The target, a GRAM domain-containing protein from Macrococcus: MDYTGQSIAANYIQGFEGVGGKLHFSEDGMEFRPHSINIQKPTPFIPYKEIKTISKRNTLGLVPNGILVTTINNDEHKFVVYKRQNIIAFLQQKQH

The starting antibody Fv: VH: QVQLVQSGAELKKPGSSVKVSCKASGYTDTNFAINWVKQAPGQGLEWIGRIDLKKGTTHYNQDFKDKATLTVDKSTNTAYMELSSLRSEDTAVYYCARQEDLFLLDWGQGTLVTVSS VL: DIQMTQSPSTLSASVGDRVTITCKASENIFVFLSWYQQKPGKAPKLLIYGASILQTGVPSRFSGSGSGTDFTLTISSLQPDDFATYYCGQSAGSPWTFGQGTKVEVK

Co-folded model of the target and the binder:
């Protein structure tokens, strides 16, 4: 499925905090957009060319709802999404 | 088998402060956070904030950022919550709770703080 | 802030009854919802986390369901030990928030 131009519901996990929002997929990368206006830290924009790995990440090892995106500079971005297999397949396609 | 043991009940005057302790034991590592929760008499649960036991990093409920201060003593694996400028509405049972991932798995026994003239 | 609304606030039931408690979130929290049991003078006890995962040592008569905004705690056959107050709590966003509680009382 091509998610380009779409936004999906997501939770972005930073340490011990979850942040509700949306993942938006542009031509060049993905951006997390929090629901609330509270600016805790800069929202991530992850260019597809900078993605090193994309893997499944289970909450507490049990809940199969998360993905881990690691960039070429070894930054880790943890998201919780619906239909994660579709998102993983899309991102793998974009990594060319 | 992580256990959280809190300090004993406190009777305080308005305008004073109190420091409640929460000692974690029975753990294999300290990669978790201690959260603090207020329960006023006959009321529900209200989240105060959390502290990373390893790093000391804090996150506060905005409603409590001028009331509560969270600290950690890494050498004793003890989290502390200090409540300042105590008022009668601060009378409550205060719980600490251990967070792994985004869930509270274990709770301390609670510490009653009573503020009266 | 994410508001958590429990229903009902009070429930009268008899031993053996099927008890259902609902919790609604004001926005999508995925499965970042926990259920707690609290008896008078005691700390809350985790029953269910991740909306549906039973905590170790919790009787199998407790179950949770839901995802997104609508969640349910079910006690399939109420036992004397189950008369208590139940809270839901969300951990999808700061501040973490709890429902107002549901007191389950002897009919």

The site spans strand residues, including Ala9 to Asn11, Ile13, Glu17, Arg57 and Val80, and loop residues, including Phe16, Thr59, Leu60, Val63, Asn65 and Tyr82. At the start, the heavy chain surrounds Phe16 and reaches Arg57 to Leu60, while CDR-L1 covers Ala9 to Asn11 and Val80 to Tyr82. H: and L: mark the binder's heavy and light chains, each numbered sequentially; target residues have no prefix. All structures and binding effects here come from a prediction model, not from experiment.

The first design mutates H:aspartate 52 to proline, H:aspartate 101 to valine and H:leucine 102 to tyrosine, and is predicted to bind far less tightly than the start. H:Pro52 still meets Phe16, and H:Tyr102 trades Glu17 and Gly18 for Phe16. Uncharged H:Val101 gives up a salt bridge to Arg57 and a hydrogen bond to the Leu60 backbone, a likely cost, and neighbouring H:Phe103 leaves Thr59 and Leu60.

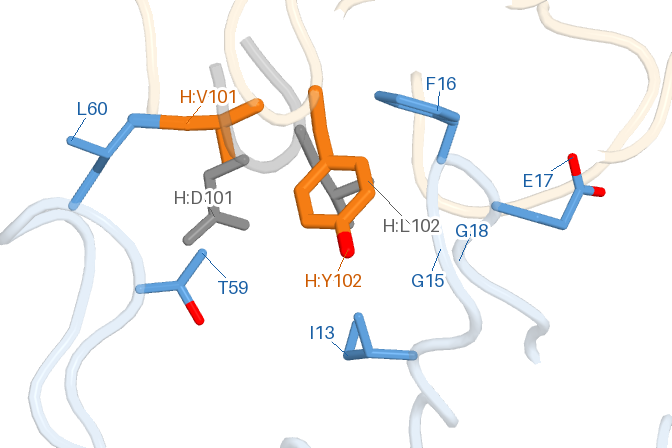
H:leucine 102 to tyrosine and H:aspartate 101 to valine near Ile13, Phe16 and Leu60, with old side chains gray, new ones orange and the target blue. Here and below, any dashes link polar atoms that lie close in one sampled model; the description keeps to bonds found in a majority of the models.

Pairing H:leucine 102 to tyrosine with L:phenylalanine 32 to tyrosine is computed to be highly unfavorable. The original side chains lie against Ile13, Glu17 and Gly18, and against Asn11 and Val80, respectively. The model cannot place this variant reliably, so contacts offer no explanation.

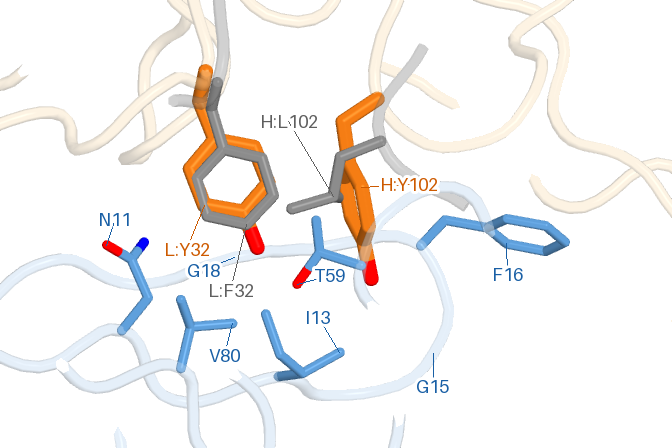
H:leucine 102 to tyrosine and L:phenylalanine 32 to tyrosine, with Asn11, Ile13, Phe16 and Val80.

The next design mutates H:aspartate 101 to tyrosine, L:phenylalanine 30 to isoleucine and L:valine 31 to methionine. By the model's reckoning, it is a weaker binder than the start. H:Tyr101 reaches Ile13 but forfeits the aspartate's polar bonds, and the smaller L:Ile30 loses Ala9, Asn11 and Val81. These losses seem to outweigh L:Met31 touching Thr59 and new backbone hydrogen bonds elsewhere.

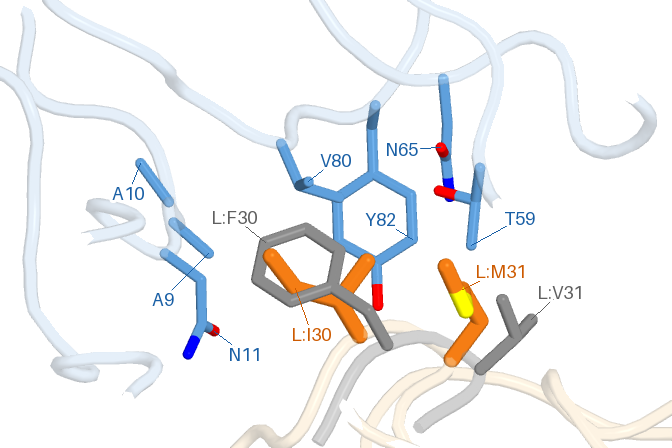
L:phenylalanine 30 to isoleucine and L:valine 31 to methionine, with Ala9 to Asn11, Thr59 and Tyr82.

Bearing H:phenylalanine 103 to tyrosine and L:glutamate 27 to arginine, the binder is expected to bind much less strongly. H:Phe103 normally rests on Thr59 and Leu60, whereas L:Glu27 only grazes His35. An added hydroxyl may suit that largely nonpolar contact poorly, but the modelled complex is too uncertain to tell.

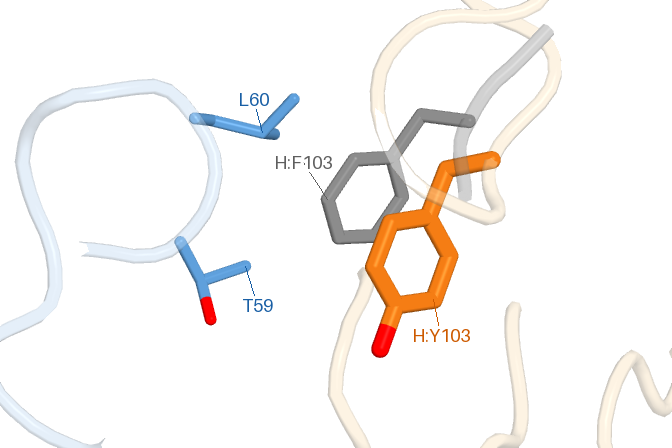
H:phenylalanine 103 to tyrosine beside Thr59 and Leu60.

Mutating H:phenylalanine 32 to leucine and L:phenylalanine 30 to tryptophan seems to hurt predicted binding. H:Leu32 stays marginal to Phe16, and L:Trp30 keeps its patch except for Val81. Farther away, H:Asp101 loses its salt bridge and H:Arg50 its hydrogen bond to the Phe16 backbone, suggesting that the binder sits differently.

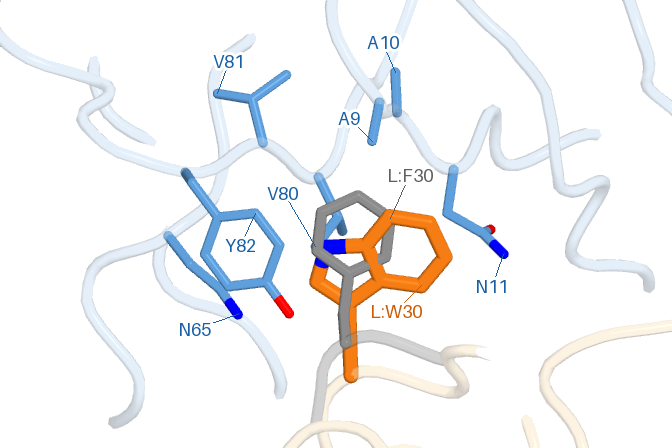
L:phenylalanine 30 to tryptophan among Ala9 to Asn11 and Val80 to Tyr82.

The design combining L:phenylalanine 30 to isoleucine with L:alanine 92 to tyrosine is predicted to bind far less tightly than the start. L:Ala92 hydrogen-bonds to Asn11 through its backbone, and a large ring there might crowd the contact. No dependable structure emerges to confirm this.

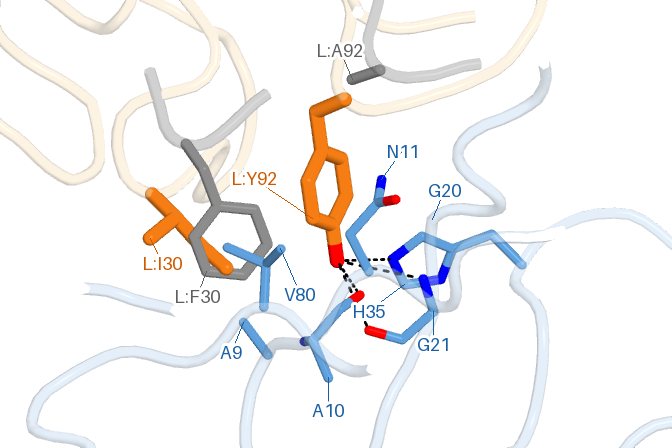
L:phenylalanine 30 to isoleucine and L:alanine 92 to tyrosine, with Asn11, Gly20, His35 and Val80.

H:leucine 102 to methionine, on its own, is computed to be favorable. Methionine keeps Ile13 and Glu17 and exchanges Gly18 for Thr59, while H:Glu100 and H:Leu105 come to touch Leu60. Its flexible, unbranched chain plausibly lets CDR-H3 settle more closely than leucine or a rigid tyrosine does. This becomes the best design so far, and the mutation is carried forward.

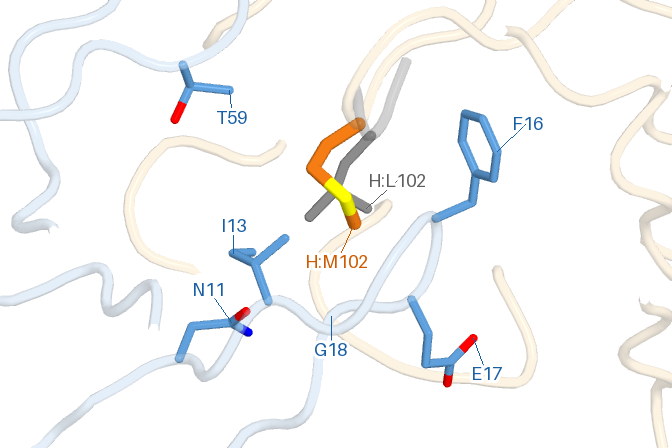
H:leucine 102 to methionine among Ile13, Glu17, Gly18 and Thr59.

With L:serine 94 to asparagine, the model reckons the variant about as good a binder as the best design so far. The serine in CDR-L3 hardly reaches Glu17, whereas the longer amide hydrogen-bonds to it. That bond may merely replace one with water, and the mutation is set aside.

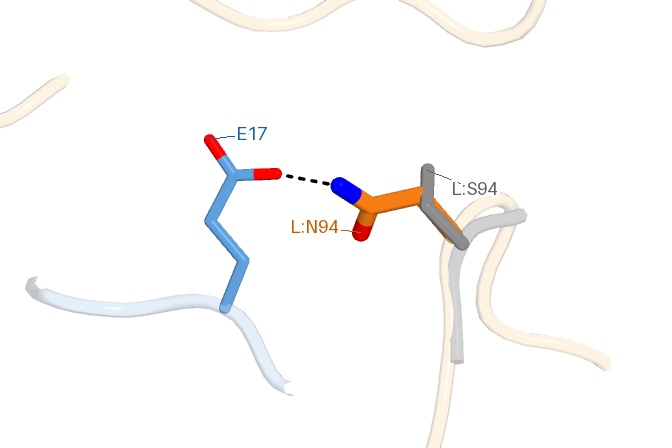
L:serine 94 to asparagine beside Glu17.

Carrying H:phenylalanine 32 to aspartate and L:phenylalanine 30 to arginine, the binder is expected to bind much less strongly. Both mutations replace a ring with a charge, one near Phe16 and one on the mostly nonpolar patch around Val80. Burying charge may be costly, although the resulting placement is too doubtful to interpret.

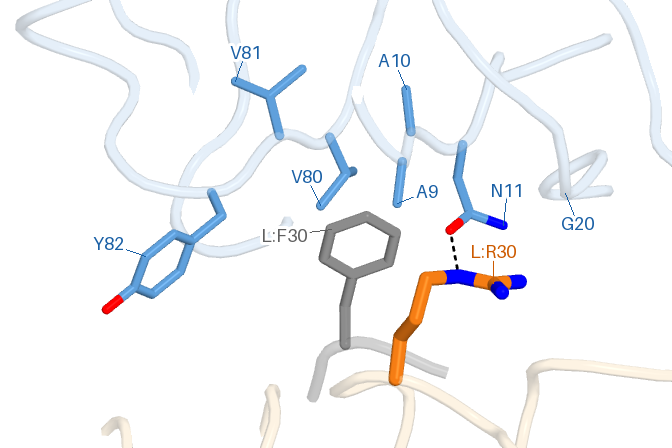
L:phenylalanine 30 to arginine near Ala9 to Asn11 and Val80 to Tyr82.

Together, H:leucine 105 to alanine, L:phenylalanine 30 to glycine and L:glycine 93 to arginine appear to hurt predicted binding severely. They trim a side chain touching Leu60, remove the ring covering Val80 and add bulk near Gly18. The model finds no convincing arrangement, leaving the cause open.

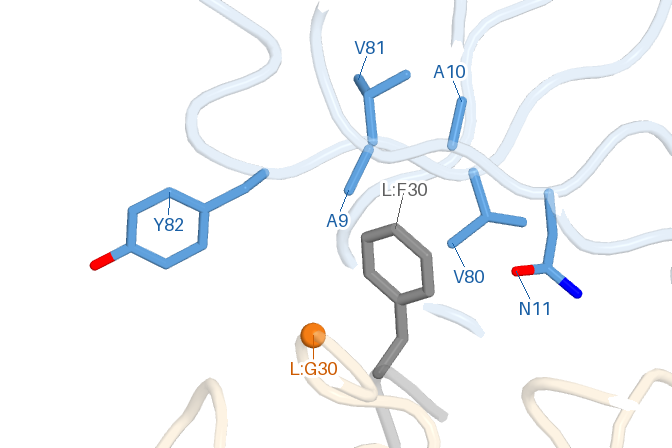
L:phenylalanine 30 to glycine, with Ala9 to Asn11 and Val80 to Tyr82.

A design with H:phenylalanine 103 to valine, L:phenylalanine 30 to isoleucine and L:glycine 50 to leucine is predicted to bind far less tightly than the best design so far. H:Val103 loses Thr59, and L:Ile30 again loses Ala9, Asn11 and Val81. L:Leu50 gains Thr59 and Val63, apparently too little to replace two broad aromatic faces.

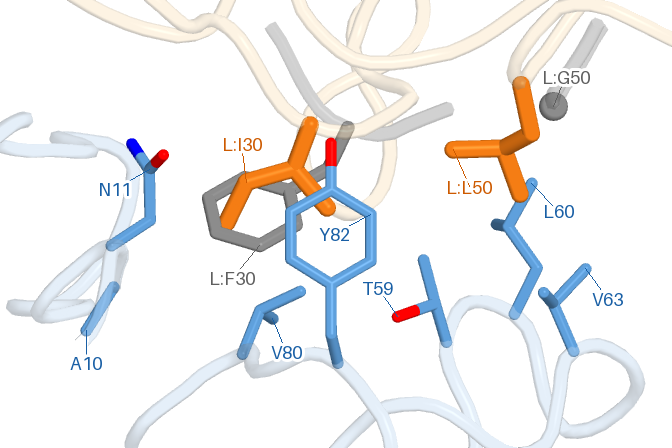
L:phenylalanine 30 to isoleucine and L:glycine 50 to leucine, with Thr59, Val63, Val80 and Tyr82.

The combination of H:aspartate 101 to asparagine, L:glutamate 27 to histidine and L:serine 94 to arginine is computed to be unfavorable. L:His27 meets Ile37 and L:Arg94 forms a salt bridge with Glu17, but H:Asn101 lets go of Arg57 and Leu60. Since asparagine is close to aspartate in shape, the negative charge probably holds this residue in place.

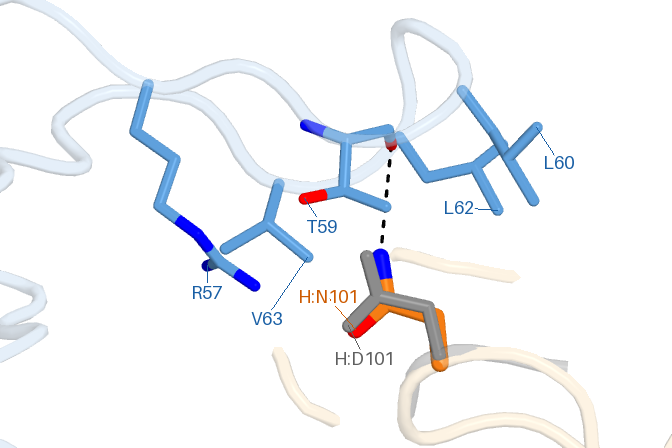
H:aspartate 101 to asparagine near Arg57, Thr59 and Leu60.

Mutating L:phenylalanine 30 to methionine and L:serine 94 to asparagine gives, by the model's reckoning, a weaker binder. L:Asn94 bonds to Glu17 as before. L:Met30 loses Ala9, and L:Ser67 replaces L:Asn28 as the partner of Tyr82. Because L:Asn94 alone is about neutral, the missing ring is the likelier cause.

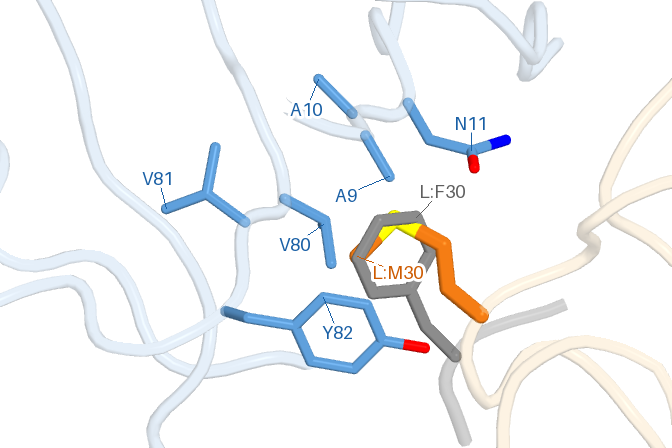
L:phenylalanine 30 to methionine among Ala9 to Asn11 and Val80 to Tyr82.

Bearing L:valine 31 to asparagine and L:serine 94 to asparagine, the binder is expected to bind more strongly. The valine only skims Val63 and Asn65, whereas L:Asn31 hydrogen-bonds to Asn65, amide to amide being a natural match. L:Asn94 engages Glu17, and H:Phe103 and L:Tyr49 gain Val63. The earlier neutral result for L:Asn94 points to L:Asn31, alone or in partnership. Both mutations are kept in the new best design so far.

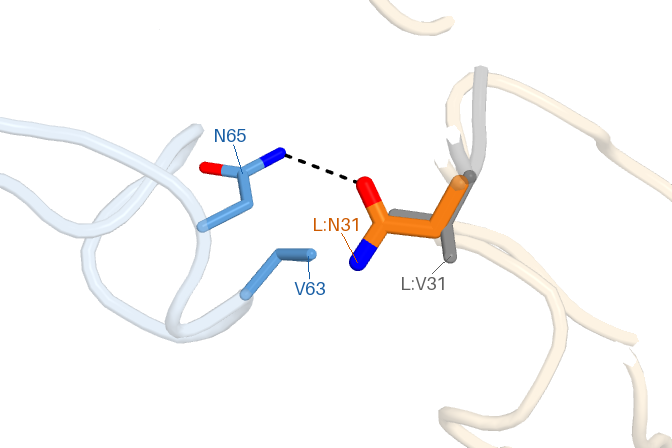
L:valine 31 to asparagine beside Val63 and Asn65.

Adding H:aspartate 29 to serine, H:isoleucine 34 to phenylalanine and L:phenylalanine 32 to leucine seems to help predicted binding. Neither CDR-H1 position makes a lasting contact with the target, before or after. L:Leu32 keeps Asn11 but loses Val80, and H:Glu100 leaves Leu60. The contacts do not explain the gain, and no single mutation can be credited. All three are carried forward.

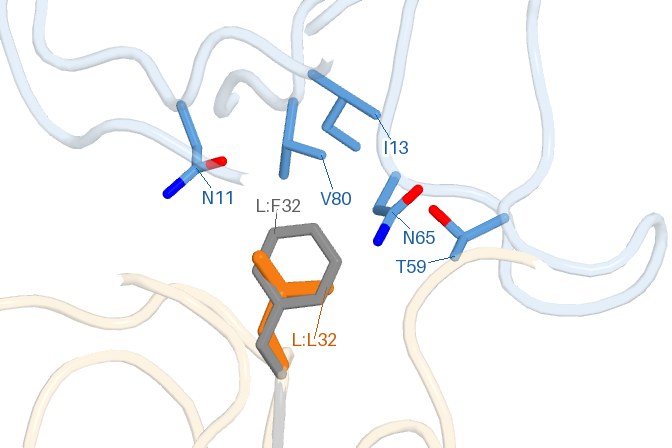
L:phenylalanine 32 to leucine, with Asn11, Ile13 and Val80.

The design with H:glutamine 99 to leucine, H:phenylalanine 103 to tryptophan and L:phenylalanine 30 to glycine is predicted to bind far less tightly than the best design so far. Leucine cannot make the glutamine's hydrogen bond to the Phe16 backbone, tryptophan adds bulk near Leu60, and glycine lacks the ring. Without a trustworthy structure, these possible causes cannot be separated.

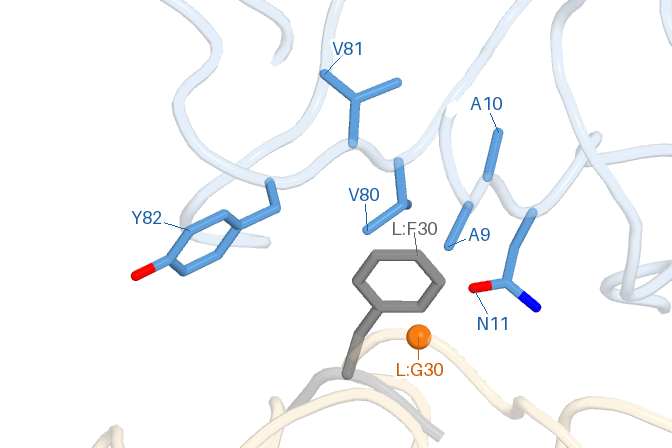
L:phenylalanine 30 to glycine, shown with Ala9 to Asn11 and Val80 to Tyr82.

The best design overall carries H:Ser29, H:Phe34, H:Met102, L:Asn31, L:Leu32 and L:Asn94. It has a confidently modelled interface and is predicted to bind far better than the start.

Its sequence: VH: QVQLVQSGAELKKPGSSVKVSCKASGYTSTNFAFNWVKQAPGQGLEWIGRIDLKKGTTHYNQDFKDKATLTVDKSTNTAYMELSSLRSEDTAVYYCARQEDMFLLDWGQGTLVTVSS VL: DIQMTQSPSTLSASVGDRVTITCKASENIFNLLSWYQQKPGKAPKLLIYGASILQTGVPSRFSGSGSGTDFTLTISSLQPDDFATYYCGQSAGNPWTFGQGTKVEVK

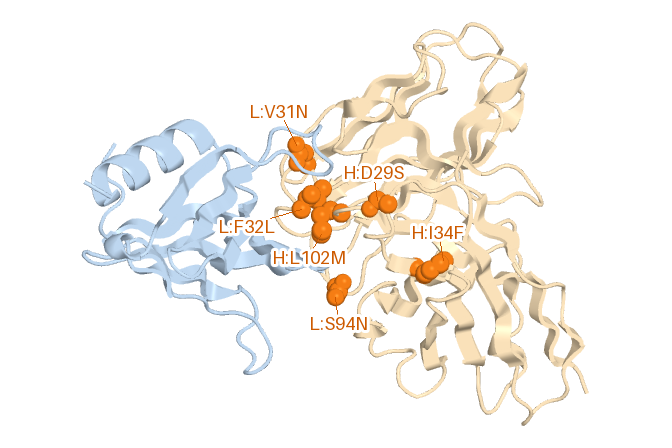
The final complex, with the target pale blue, the binder pale orange and side chains that differ from the start as orange spheres.

For this target, the predictions favor a negative charge at H:Asp101, facing Arg57 and the Leu60 backbone, and a flexible nonpolar chain at H:Met102, between Ile13 and Thr59. They favor phenyl rings at L:Phe30, across Ala9 to Asn11 and Val80 to Tyr82, and at H:Phe103, against Thr59, Leu60 and Val63. Phe16 stays enclosed by H:Ala33, H:Arg50, H:Asp52 and H:Gln99. Polar target residues take polar partners: L:Asn31 for Asn65, and H:Arg50, H:His59 and L:Asn94 for Glu17, although L:Asn94 alone adds no clear benefit. The predictions argue against neutralizing H:Asp101, replacing L:Phe30 or H:Phe103, and putting tyrosine at H:102, with the caution that each was tried only alongside other mutations.